Scientist: The target is a DUF2019 domain-containing protein from Bacteroidota: MTKITDTAIALSKFEEAAIKHSEATQQGDYKMANSAYAILRKIYAFLKEQSDIQMLSQFLDHPSTGVRLWAATYLLPVSESEGLKVLRQITKEPGIHSLTAKTTVDEWLKGALKL

The starting antibody Fv, numbered sequentially along its heavy (H:) and light (L:) chains, is: VH: QVQLQESGPGLVAPSQSLSITCTVSGFSLAFFGVNWVRQPPGKGLEWLGMIWVSGLTNYNSALKSRLSISKDNSKSQVFLKMNSLHTDDTARYYCARHERFGLKYWGQGTTVTVSS VL: DIVLTQSPASLSASVGETVTITCRASGNIYDKLAWYQQKQGKSPQLLVYYADDLADGVPSRFSGSGSGTQYSLKINSLQPDDFGSYYCQHYSDTSTFGGGTKLEIK

A model of the two together, with the target as the first chain:
């Protein structure tokens, strides 16, 4: 069980889990992808409780598209313009995440995105 | 107040290794990554690499085989090591805190001269 | 790897003029571009990030623009304090700087 006990642990685990989620998704490894997603949900819940979601903004230019996607998505409620700018950029980039980014933007703008 | 300070050897002989330490204050290396950038005399800026909060590193592809970046969060220090020095490695070396989309906080830099 | 070509390599201009510096990328960089000012003997200072967002504390006479492979930094109404060197930077899985532009005030 991954324990998230402070923001420093959350940030380090966020980077690791977002990379693993992206790699697992690309490989079709749904068990690893689901495990990484579960960790990301715990991290989001912790950062939200601590009012530290804004600390994810440092990852908005990360070389991993998965890290940028998750950081931008989680930032939408607290930094909408930055989150949307990065998500819209990901929709234009090559790779497996462009459709996910487009869907995330569309669902957010409709008020239907559940975080 | 966010500060970064580079400390290096000043003068190094060719073929030796360079070690530079970046000491940070006003923030934690557990919360922010750090970039390394150099500037040869009279020339432009060259990105060397960076270290993320998790310890993941990325390097300039042309220099990757000679570079190593590491850190010690408890000492608030980031380390740059470069092997097999050439006189072309003479430069001012900077560390800079990683921000979203750019480098806002820079050290003053330290000059390293590679000469026999 | 992406190569950034800045132009001009140097230029001279008078106080009050408007100048434009360009940065051309060898491939699409998706607006992941920053601009820096460096005065002689000093560390670089961030001016613009994500192609057109002005960094905190930077005067509004500076502006960035562009998309795809072509980017520009515009400086309106030059002040004496604006002389120095300017660099563009692309950031992705690696990062690169442009060759720089030296701006001299007449």
């Amino acid at each position: 069980m991954t324990k998230i006990t402070d923001t420093a642990i959350a940030l380090s685990k966020f980077e690791e889990a977002a990379i693993k989620h992206s790699e697992a998704t690309q490989q079709g490894d749904y068990k690893m992808a689901n495990s990484a997603y579960a960790i990301l949900r715990k991290i989001y819940a912790f950062l939200k409780e601590q009012s530290d979601i804004q600390m994810l903004s440092q990852f908005l230019d990360h070389p991993s598209t998965g890290v940028r996607l998750w950081a931008a998505t989680y930032l939408l409620p607290v930094s909408e313009s930055e989150g949307l700018k990065v998500l819209r950029q990901i929709t234009k980039e090559p790779g497996i995440h462009s459709l996910t980014a487009k869907t995330t933007v569309d669902e957010w703008l409709k008020g239907a995105l559940k975080l | 107040q966010v500060q970064l300070q580079e400390s290096g050897p000043g003068l190094v002989a060719p073929s030796q290794s360079l070690s530079i330490t970046c000491t940070v204050s006003g923030f934690s290396l557990a919360f922010f990554g750090v970039n390394w950038v150099r500037q040869p005399p009279g020339k432009g800026l060259e990105w060397l690499g960076m270290i993320w909060v998790s310890g993941l590193t990325n390097y300039n592809s042309a220099l990757k085989s000679r570079l190593s970046i590491s850190k010690d969060n408890s000492k608030s220090q980031v380390f740059l090591k470069m092997n097999s020095l050439h006189t072309d490695d003479t430069a001012r070396y900077y560390c800079a805190r990683h921000e979203r989309f750019g480098l806002k906080y820079w050290g003053q830099g330290t000059t390293v001269t590679v000469s026999s | 790897d992406i190569v950034l070509t800045q132009s001009p390599a140097s230029l001279s201009a008078s106080v009050g003029e408007t100048v434009t510096i360009t940065c051309r990328a060898s491939g699409n960089i998706y607006d992941k571009l920053a601009w820096y000012q460096q005065k002689q003997g000093k560390s670089p200072q961030l001016l613009v990030y994500y192609a057109d967002d002005l960094a905190d504390g930077v005067p509004s006479r500076f502006s960035g623009s562009g998309s795809g492979t072509q980017y520009s930094l515009k400086i309106n109404s030059l002040q004496p304090d604006d002389f120095g060197s300017y660099y563009c930077q692309h950031y992705s899985d690696t990062s690169t700087f442009g060759g720089g532009t030296k701006l001299e005030i007449k």

Colleague: All structures and outcomes here are computed predictions, untested by experiment.

Scientist: H:Phe101 rests against the target's Leu60 and Val86. Should I expect H:F101W to boost binding?

Colleague: No, expect little change, so the starting design remains the baseline. Tryptophan keeps both contacts and adds hydrogen bonds to the target's Asp61 and Leu60 backbone, apparently without net benefit.

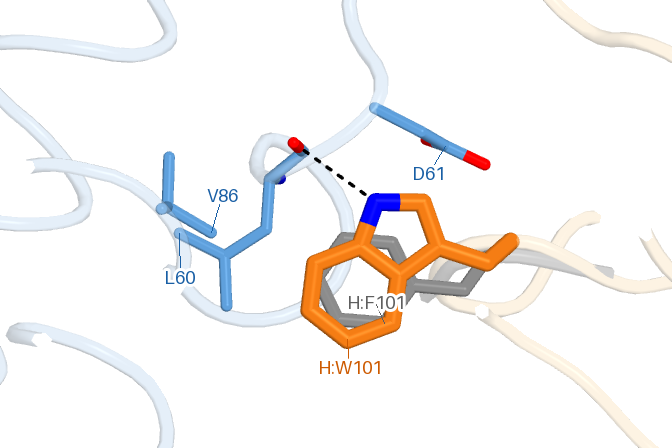
H:F101W beside Leu60, Asp61 and Val86, with the old side chain gray, the new one orange and target residues blue. These views use one predicted model apiece and draw its polar contacts as dashes; a bond that most other predictions lack is treated as absent in the text.

Scientist: H:Phe31 lies against the target's Thr7, Ala8, Leu11 and Met55, and its backbone hydrogen-bonds to Gln58. Is H:F31R harmful or helpful to the complex?

Colleague: Helpful, by prediction, and this mutant becomes the baseline. Arginine keeps all those contacts except Ala8. Its long stem may supply enough packing while its charged tip suits water, though no new contact explains the gain.

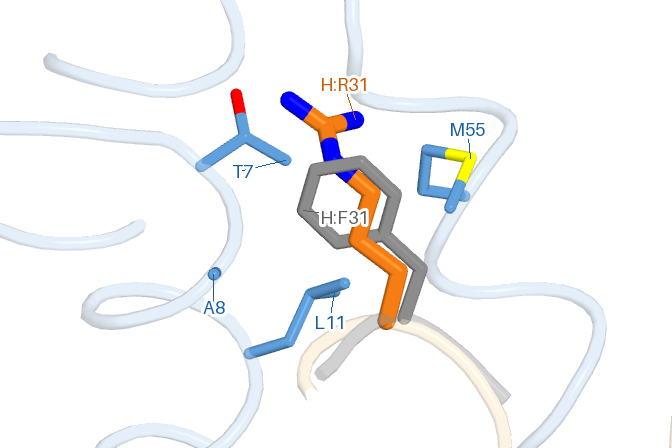
H:F31R beside target residues Thr7, Ala8, Leu11 and Met55.

Scientist: H:Phe101 now touches the target's Leu60, Asp61 and Val86, with a backbone hydrogen bond to Asp61. L:Lys32 pairs with target Glu93 near the like-charged Arg68, L:Ser92 grazes Pro63, and H:Lys104 has no lasting contact. What happens to affinity with H:F101G + H:K104I + L:K32R + L:S92G?

Colleague: Predicted affinity rises, and all four swaps enter the baseline. H:Gly101 keeps only the backbone bond. L:Arg32 gives up the salt bridge, hydrogen-bonds to the backbones of Asp61 and His62, and lies against Arg68. L:Gly92 still grazes Pro63, and H:Ile104 stays unengaged. Arginine's several hydrogen-bond donors may suit this target loop, but no swap can be credited alone.

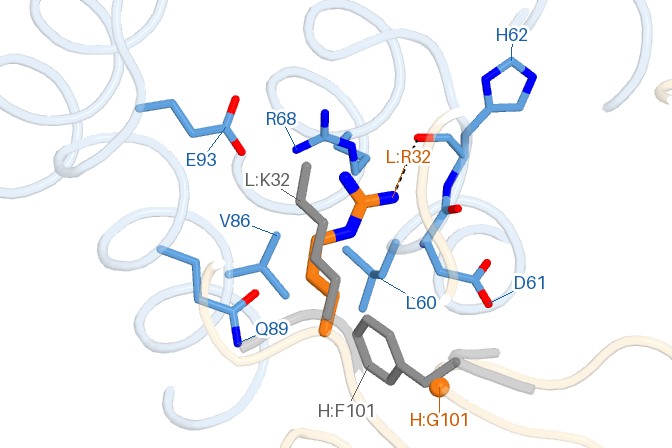
L:K32R and H:F101G among target residues Leu60, Asp61, His62, Arg68, Val86 and Glu93.

Scientist: H:Phe32 leans on target Met55. How does H:F32Y alter recognition?

Colleague: Modelled recognition is about the same, and the baseline stands. Tyrosine still meets Met55, and L:Tyr50 picks up contact with Glu82. The ring probably does the work, with the hydroxyl adding little.

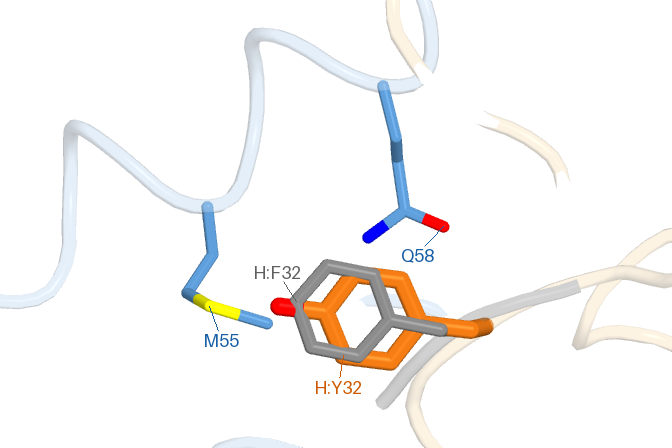
H:F32Y beside target residues Met55 and Gln58.

Scientist: H:Arg31 contacts the target's Thr7, Leu11, Met55 and Gln58. L:Tyr91 rests on Asp61, which H:Gly102 only brushes, and L:Asp93 skims Pro63. Would you expect H:R31F + H:G102S + L:Y91G + L:D93Y to help the binder engage?

Colleague: No, it should greatly hinder engagement, so the baseline stays. H:Phe31 regains Ala8 and L:Tyr93 settles against Pro63, but H:Ser102 and L:Gly91 hardly reach Asp61. Losing the L:Tyr91 ring, losing glycine's flexibility and undoing the helpful arginine could all contribute.

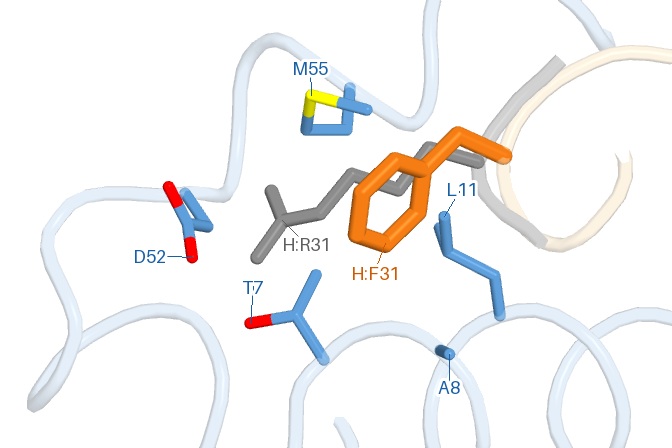
H:R31F beside target residues Thr7, Ala8, Leu11 and Met55.

Scientist: H:Arg31 and H:Gly102 sit as before, H:Leu56 touches target Glu15, and H:Ile104 has no steady partner. Should I expect H:R31L + H:L56F + H:G102T + H:I104R to boost binding?

Colleague: No, expect a steep decline, and none is kept. H:Leu31 trades Leu11 for Ala8, H:Phe56 shifts to His62 and Pro63, and neither H:Thr102 nor H:Arg104 holds the target. Several contacts appear elsewhere, so the contacts alone don't explain the drop.

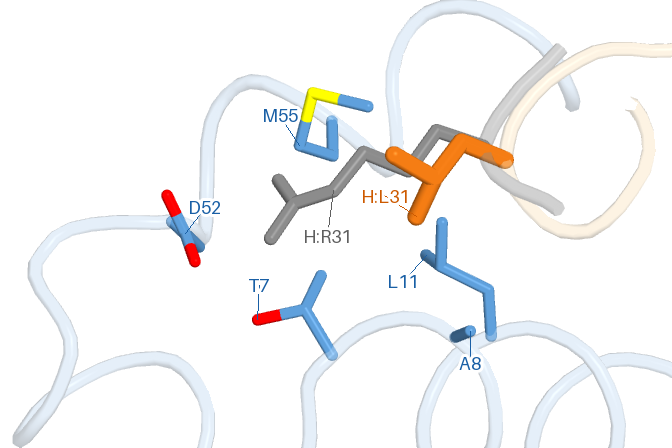
H:R31L beside target residues Thr7, Ala8, Leu11 and Met55.

Scientist: H:Ala30 and H:Gly33 just reach the target's Ala8 and Gln58, respectively. L:Tyr30 lies on Lys92 and Glu93, and L:Asp52 forms a salt bridge with Lys85. What happens to affinity with H:A30Y + H:G33Y + L:Y30W + L:D52R?

Colleague: Predicted affinity falls sharply, leaving the baseline in place. This mutant cannot be placed reliably on the target, so its contacts are unknown. The added bulk may crowd the interface, and L:Arg52 may repel Lys85.

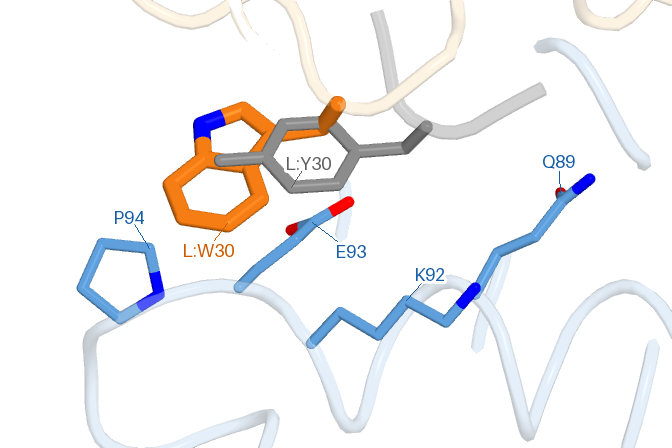
L:Y30W with target residues Gln89, Lys92, Glu93 and Pro94.

Scientist: L:Arg32 bonds to the target backbone at Asp61 and His62 and lies against Arg68. How does L:R32H alter recognition?

Colleague: Recognition worsens greatly in the prediction, so arginine stays. Histidine still touches Arg68 but loses both bonds, probably because it is too short. Those bonds seem to outweigh the cost of neighbouring positive charges.

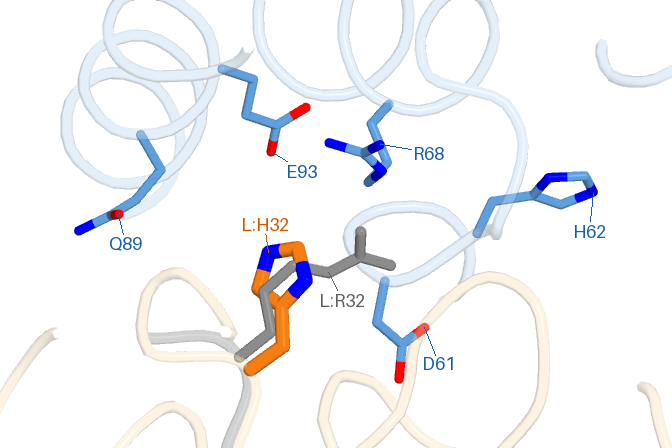
L:R32H beside target residues Asp61, His62 and Arg68.

Scientist: H:Leu103 makes no consistent contact with the target. Is H:L103A harmful or helpful?

Colleague: It is predicted to help, and this mutant is the new baseline. Alanine makes no steady contact either. Elsewhere, H:Ser54 gains packing and a backbone hydrogen bond with target Glu15, L:Tyr50 hydrogen-bonds to Glu82, and H:Arg31 loses Met55. The effect looks indirect: a smaller side chain may let the binding loops settle differently.

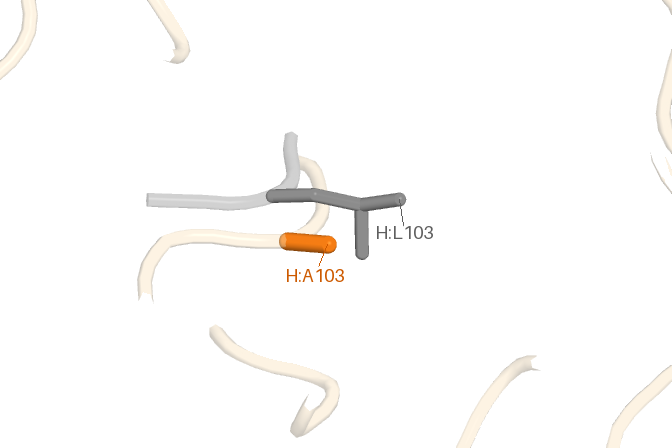
H:L103A, with no target residue near enough to be drawn.

Scientist: L:Asp31 sits against target Gln89. Would you expect L:D31A to help engagement?

Colleague: No, predicted engagement seems unaffected, and the baseline keeps aspartate. Alanine still meets Gln89, suggesting that this contact needs no charge. L:Tyr30 loses Pro94, L:Tyr50 its bond to Glu82 and L:Asp53 its packing against Lys85, at little apparent cost.

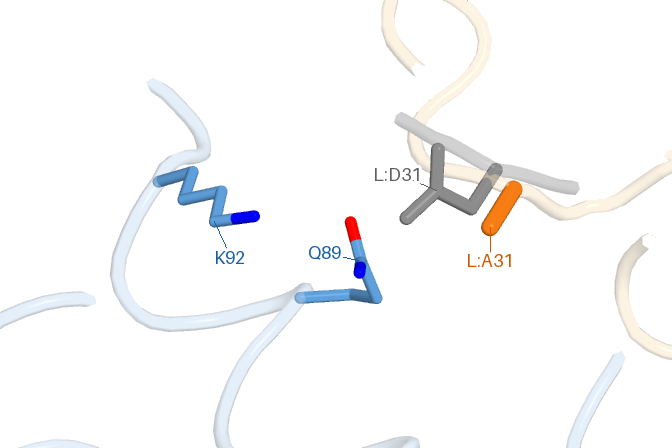
L:D31A beside target residues Gln89 and Lys92.

Scientist: H:Gly102 only brushes target Asp61. Should I expect H:G102T alone to boost binding?

Colleague: No, expect a large decline, so glycine stays. Threonine finds no stable partner, and contacts shift elsewhere: L:Arg32 gains a salt bridge to Glu93, for instance, while L:Tyr30 loses Pro94 and L:Asp31 loses Gln89. This heavy-chain loop may need glycine's small size or backbone freedom. That would also fit the poor combined mutants carrying serine or threonine here.

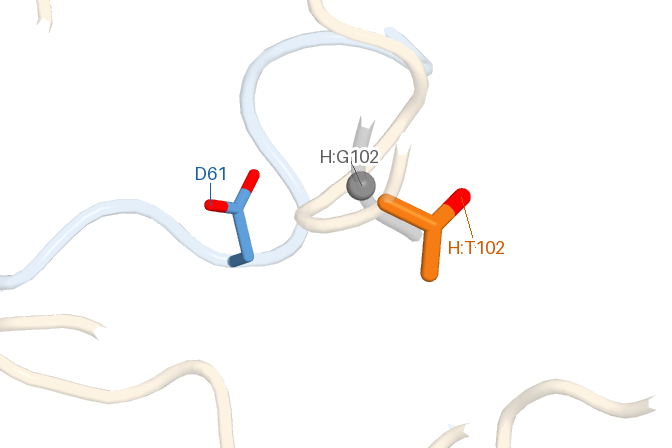
H:G102T beside target residue Asp61.

Scientist: In this baseline, H:Gly101 makes only glancing contact with target Asp61. Is H:G101W harmful or helpful to the complex?

Colleague: Harmful, as modelled, and it is not kept. Tryptophan merely skims Asp61 and Glu82, while L:Tyr50 loses its Leu60 contact and its bond to Glu82. Tryptophan matched phenylalanine in the starting design, so the intervening swaps may have left less room for a ring.

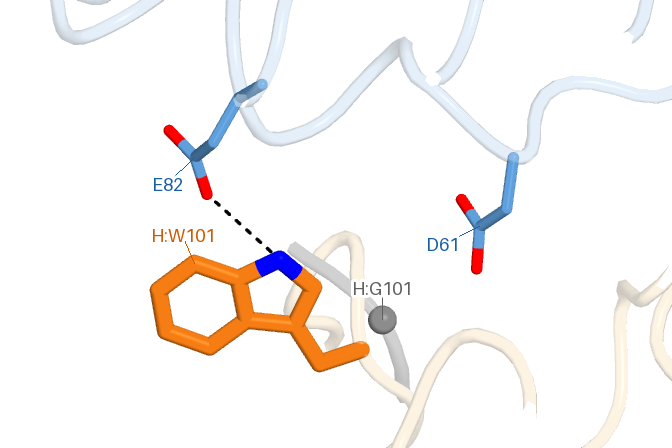
H:G101W beside target residues Asp61 and Glu82.

Scientist: H:Arg31 now contacts the target's Thr7, Ala8, Leu11 and Gln58. H:His98 hydrogen-bonds to Asp61, L:Asp53 lies against Lys85 in a salt bridge, and L:Gly92 grazes Pro63. What happens to affinity with H:R31F + H:H98Y + L:D53E + L:G92S?

Colleague: Computed affinity falls a long way, and the baseline holds. H:Phe31 adds Met55, L:Glu53 keeps the salt bridge without the packing, and L:Ser92 still grazes Pro63. H:Tyr98 loses the hydrogen bond and only brushes Gln58, Asp61 and His62. That loss is a plausible cause, but the effects of the four swaps cannot be separated.

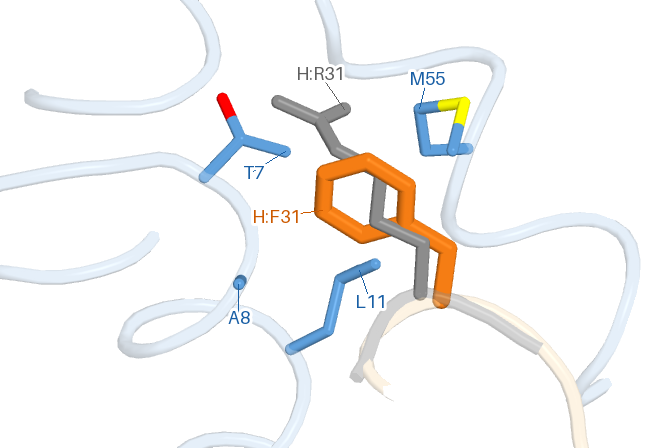
H:R31F with target residues Thr7, Ala8, Leu11 and Met55.

Scientist: Given that hydrogen bond from H:His98 to target Asp61, how does H:H98R alter recognition?

Colleague: Predicted recognition is far worse, so histidine remains. Arginine does form a salt bridge with Asp61, but L:Arg32 loses its bond to His62 and its packing against Arg68. Both arginine and tyrosine may be too large for this site, where fit seems to count for more than complementary charge.

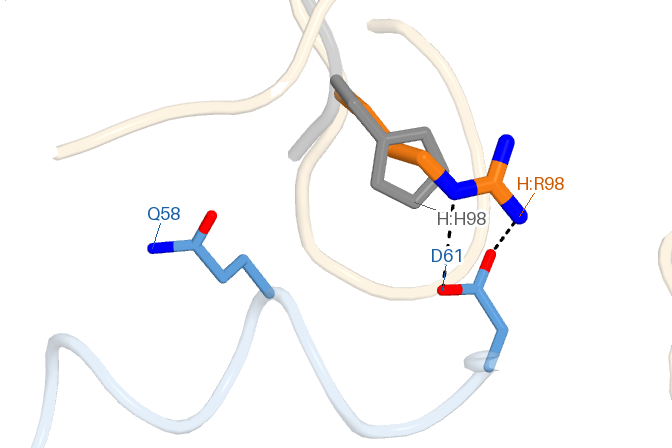
H:H98R beside target residues Gln58 and Asp61.

Scientist: H:Trp52 nestles among the target's Glu15, Phe59, His62 and Pro63. Would you expect H:W52N to help the binder engage?

Colleague: No, it should severely hinder engagement, and tryptophan stays. No trustworthy arrangement of the complex emerges. Small, polar asparagine probably cannot replace a broad ring that spans both helix and loop residues.

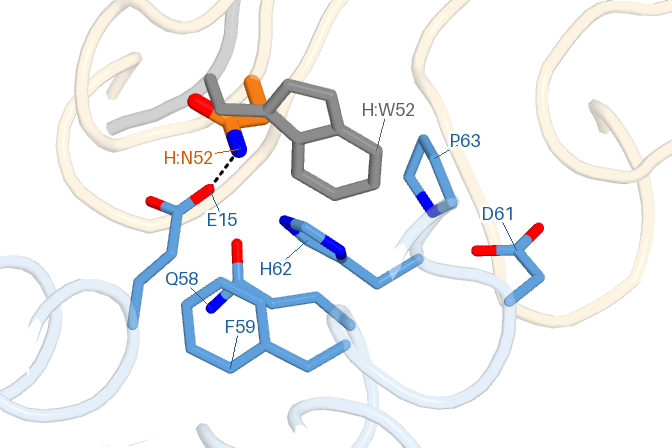
H:W52N with target residues Glu15, Phe59, His62 and Pro63.

Scientist: Which design is best overall?

Colleague: The one carrying H:F31R + H:F101G + H:L103A + H:K104I + L:K32R + L:S92G. It is predicted to bind far better than the start, with a confidently modelled interface: VH: QVQLQESGPGLVAPSQSLSITCTVSGFSLARFGVNWVRQPPGKGLEWLGMIWVSGLTNYNSALKSRLSISKDNSKSQVFLKMNSLHTDDTARYYCARHERGGAIYWGQGTTVTVSS VL: DIVLTQSPASLSASVGETVTITCRASGNIYDRLAWYQQKQGKSPQLLVYYADDLADGVPSRFSGSGSGTQYSLKINSLQPDDFGSYYCQHYGDTSTFGGGTKLEIK

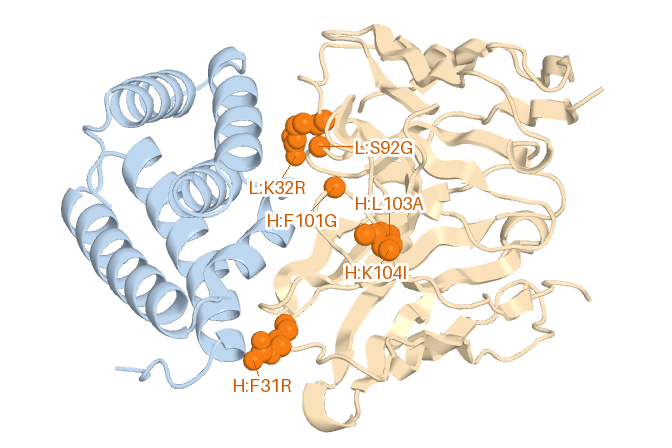
The final complex, with the target pale blue, the binder pale orange and side chains that differ from the start as orange spheres.

Scientist: What does this target want from a binder?

Colleague: The predictions favor a close polar fit around the target loop from Asp61 to Pro63. H:His98 bonds to Asp61, L:Arg32 reaches the loop's backbone, and the rings of H:Trp52 and L:Tyr91 lie alongside.

On one flank, they favor arginine over phenylalanine at H:31, near target Thr7 and Leu11, and accept phenylalanine or tyrosine at H:32, against Met55. H:Val53 covers Leu11 and Phe59, and H:Ser54 bonds to Glu15. On the other flank, L:Tyr30 and L:Tyr50 supply aromatic packing, L:Asp52 and L:Asp53 pair with target Lys85, and H:Arg100 pairs with Glu82, though no single swap tests these five.

Within the third heavy-chain binding loop, the predictions favor small residues: glycine at H:101 and H:102, and alanine at H:103. They argue against enlarging H:Gly102 or H:His98, shortening L:Arg32 or removing the H:Trp52 ring. Even a new salt bridge can be a poor trade if it disturbs its neighbours.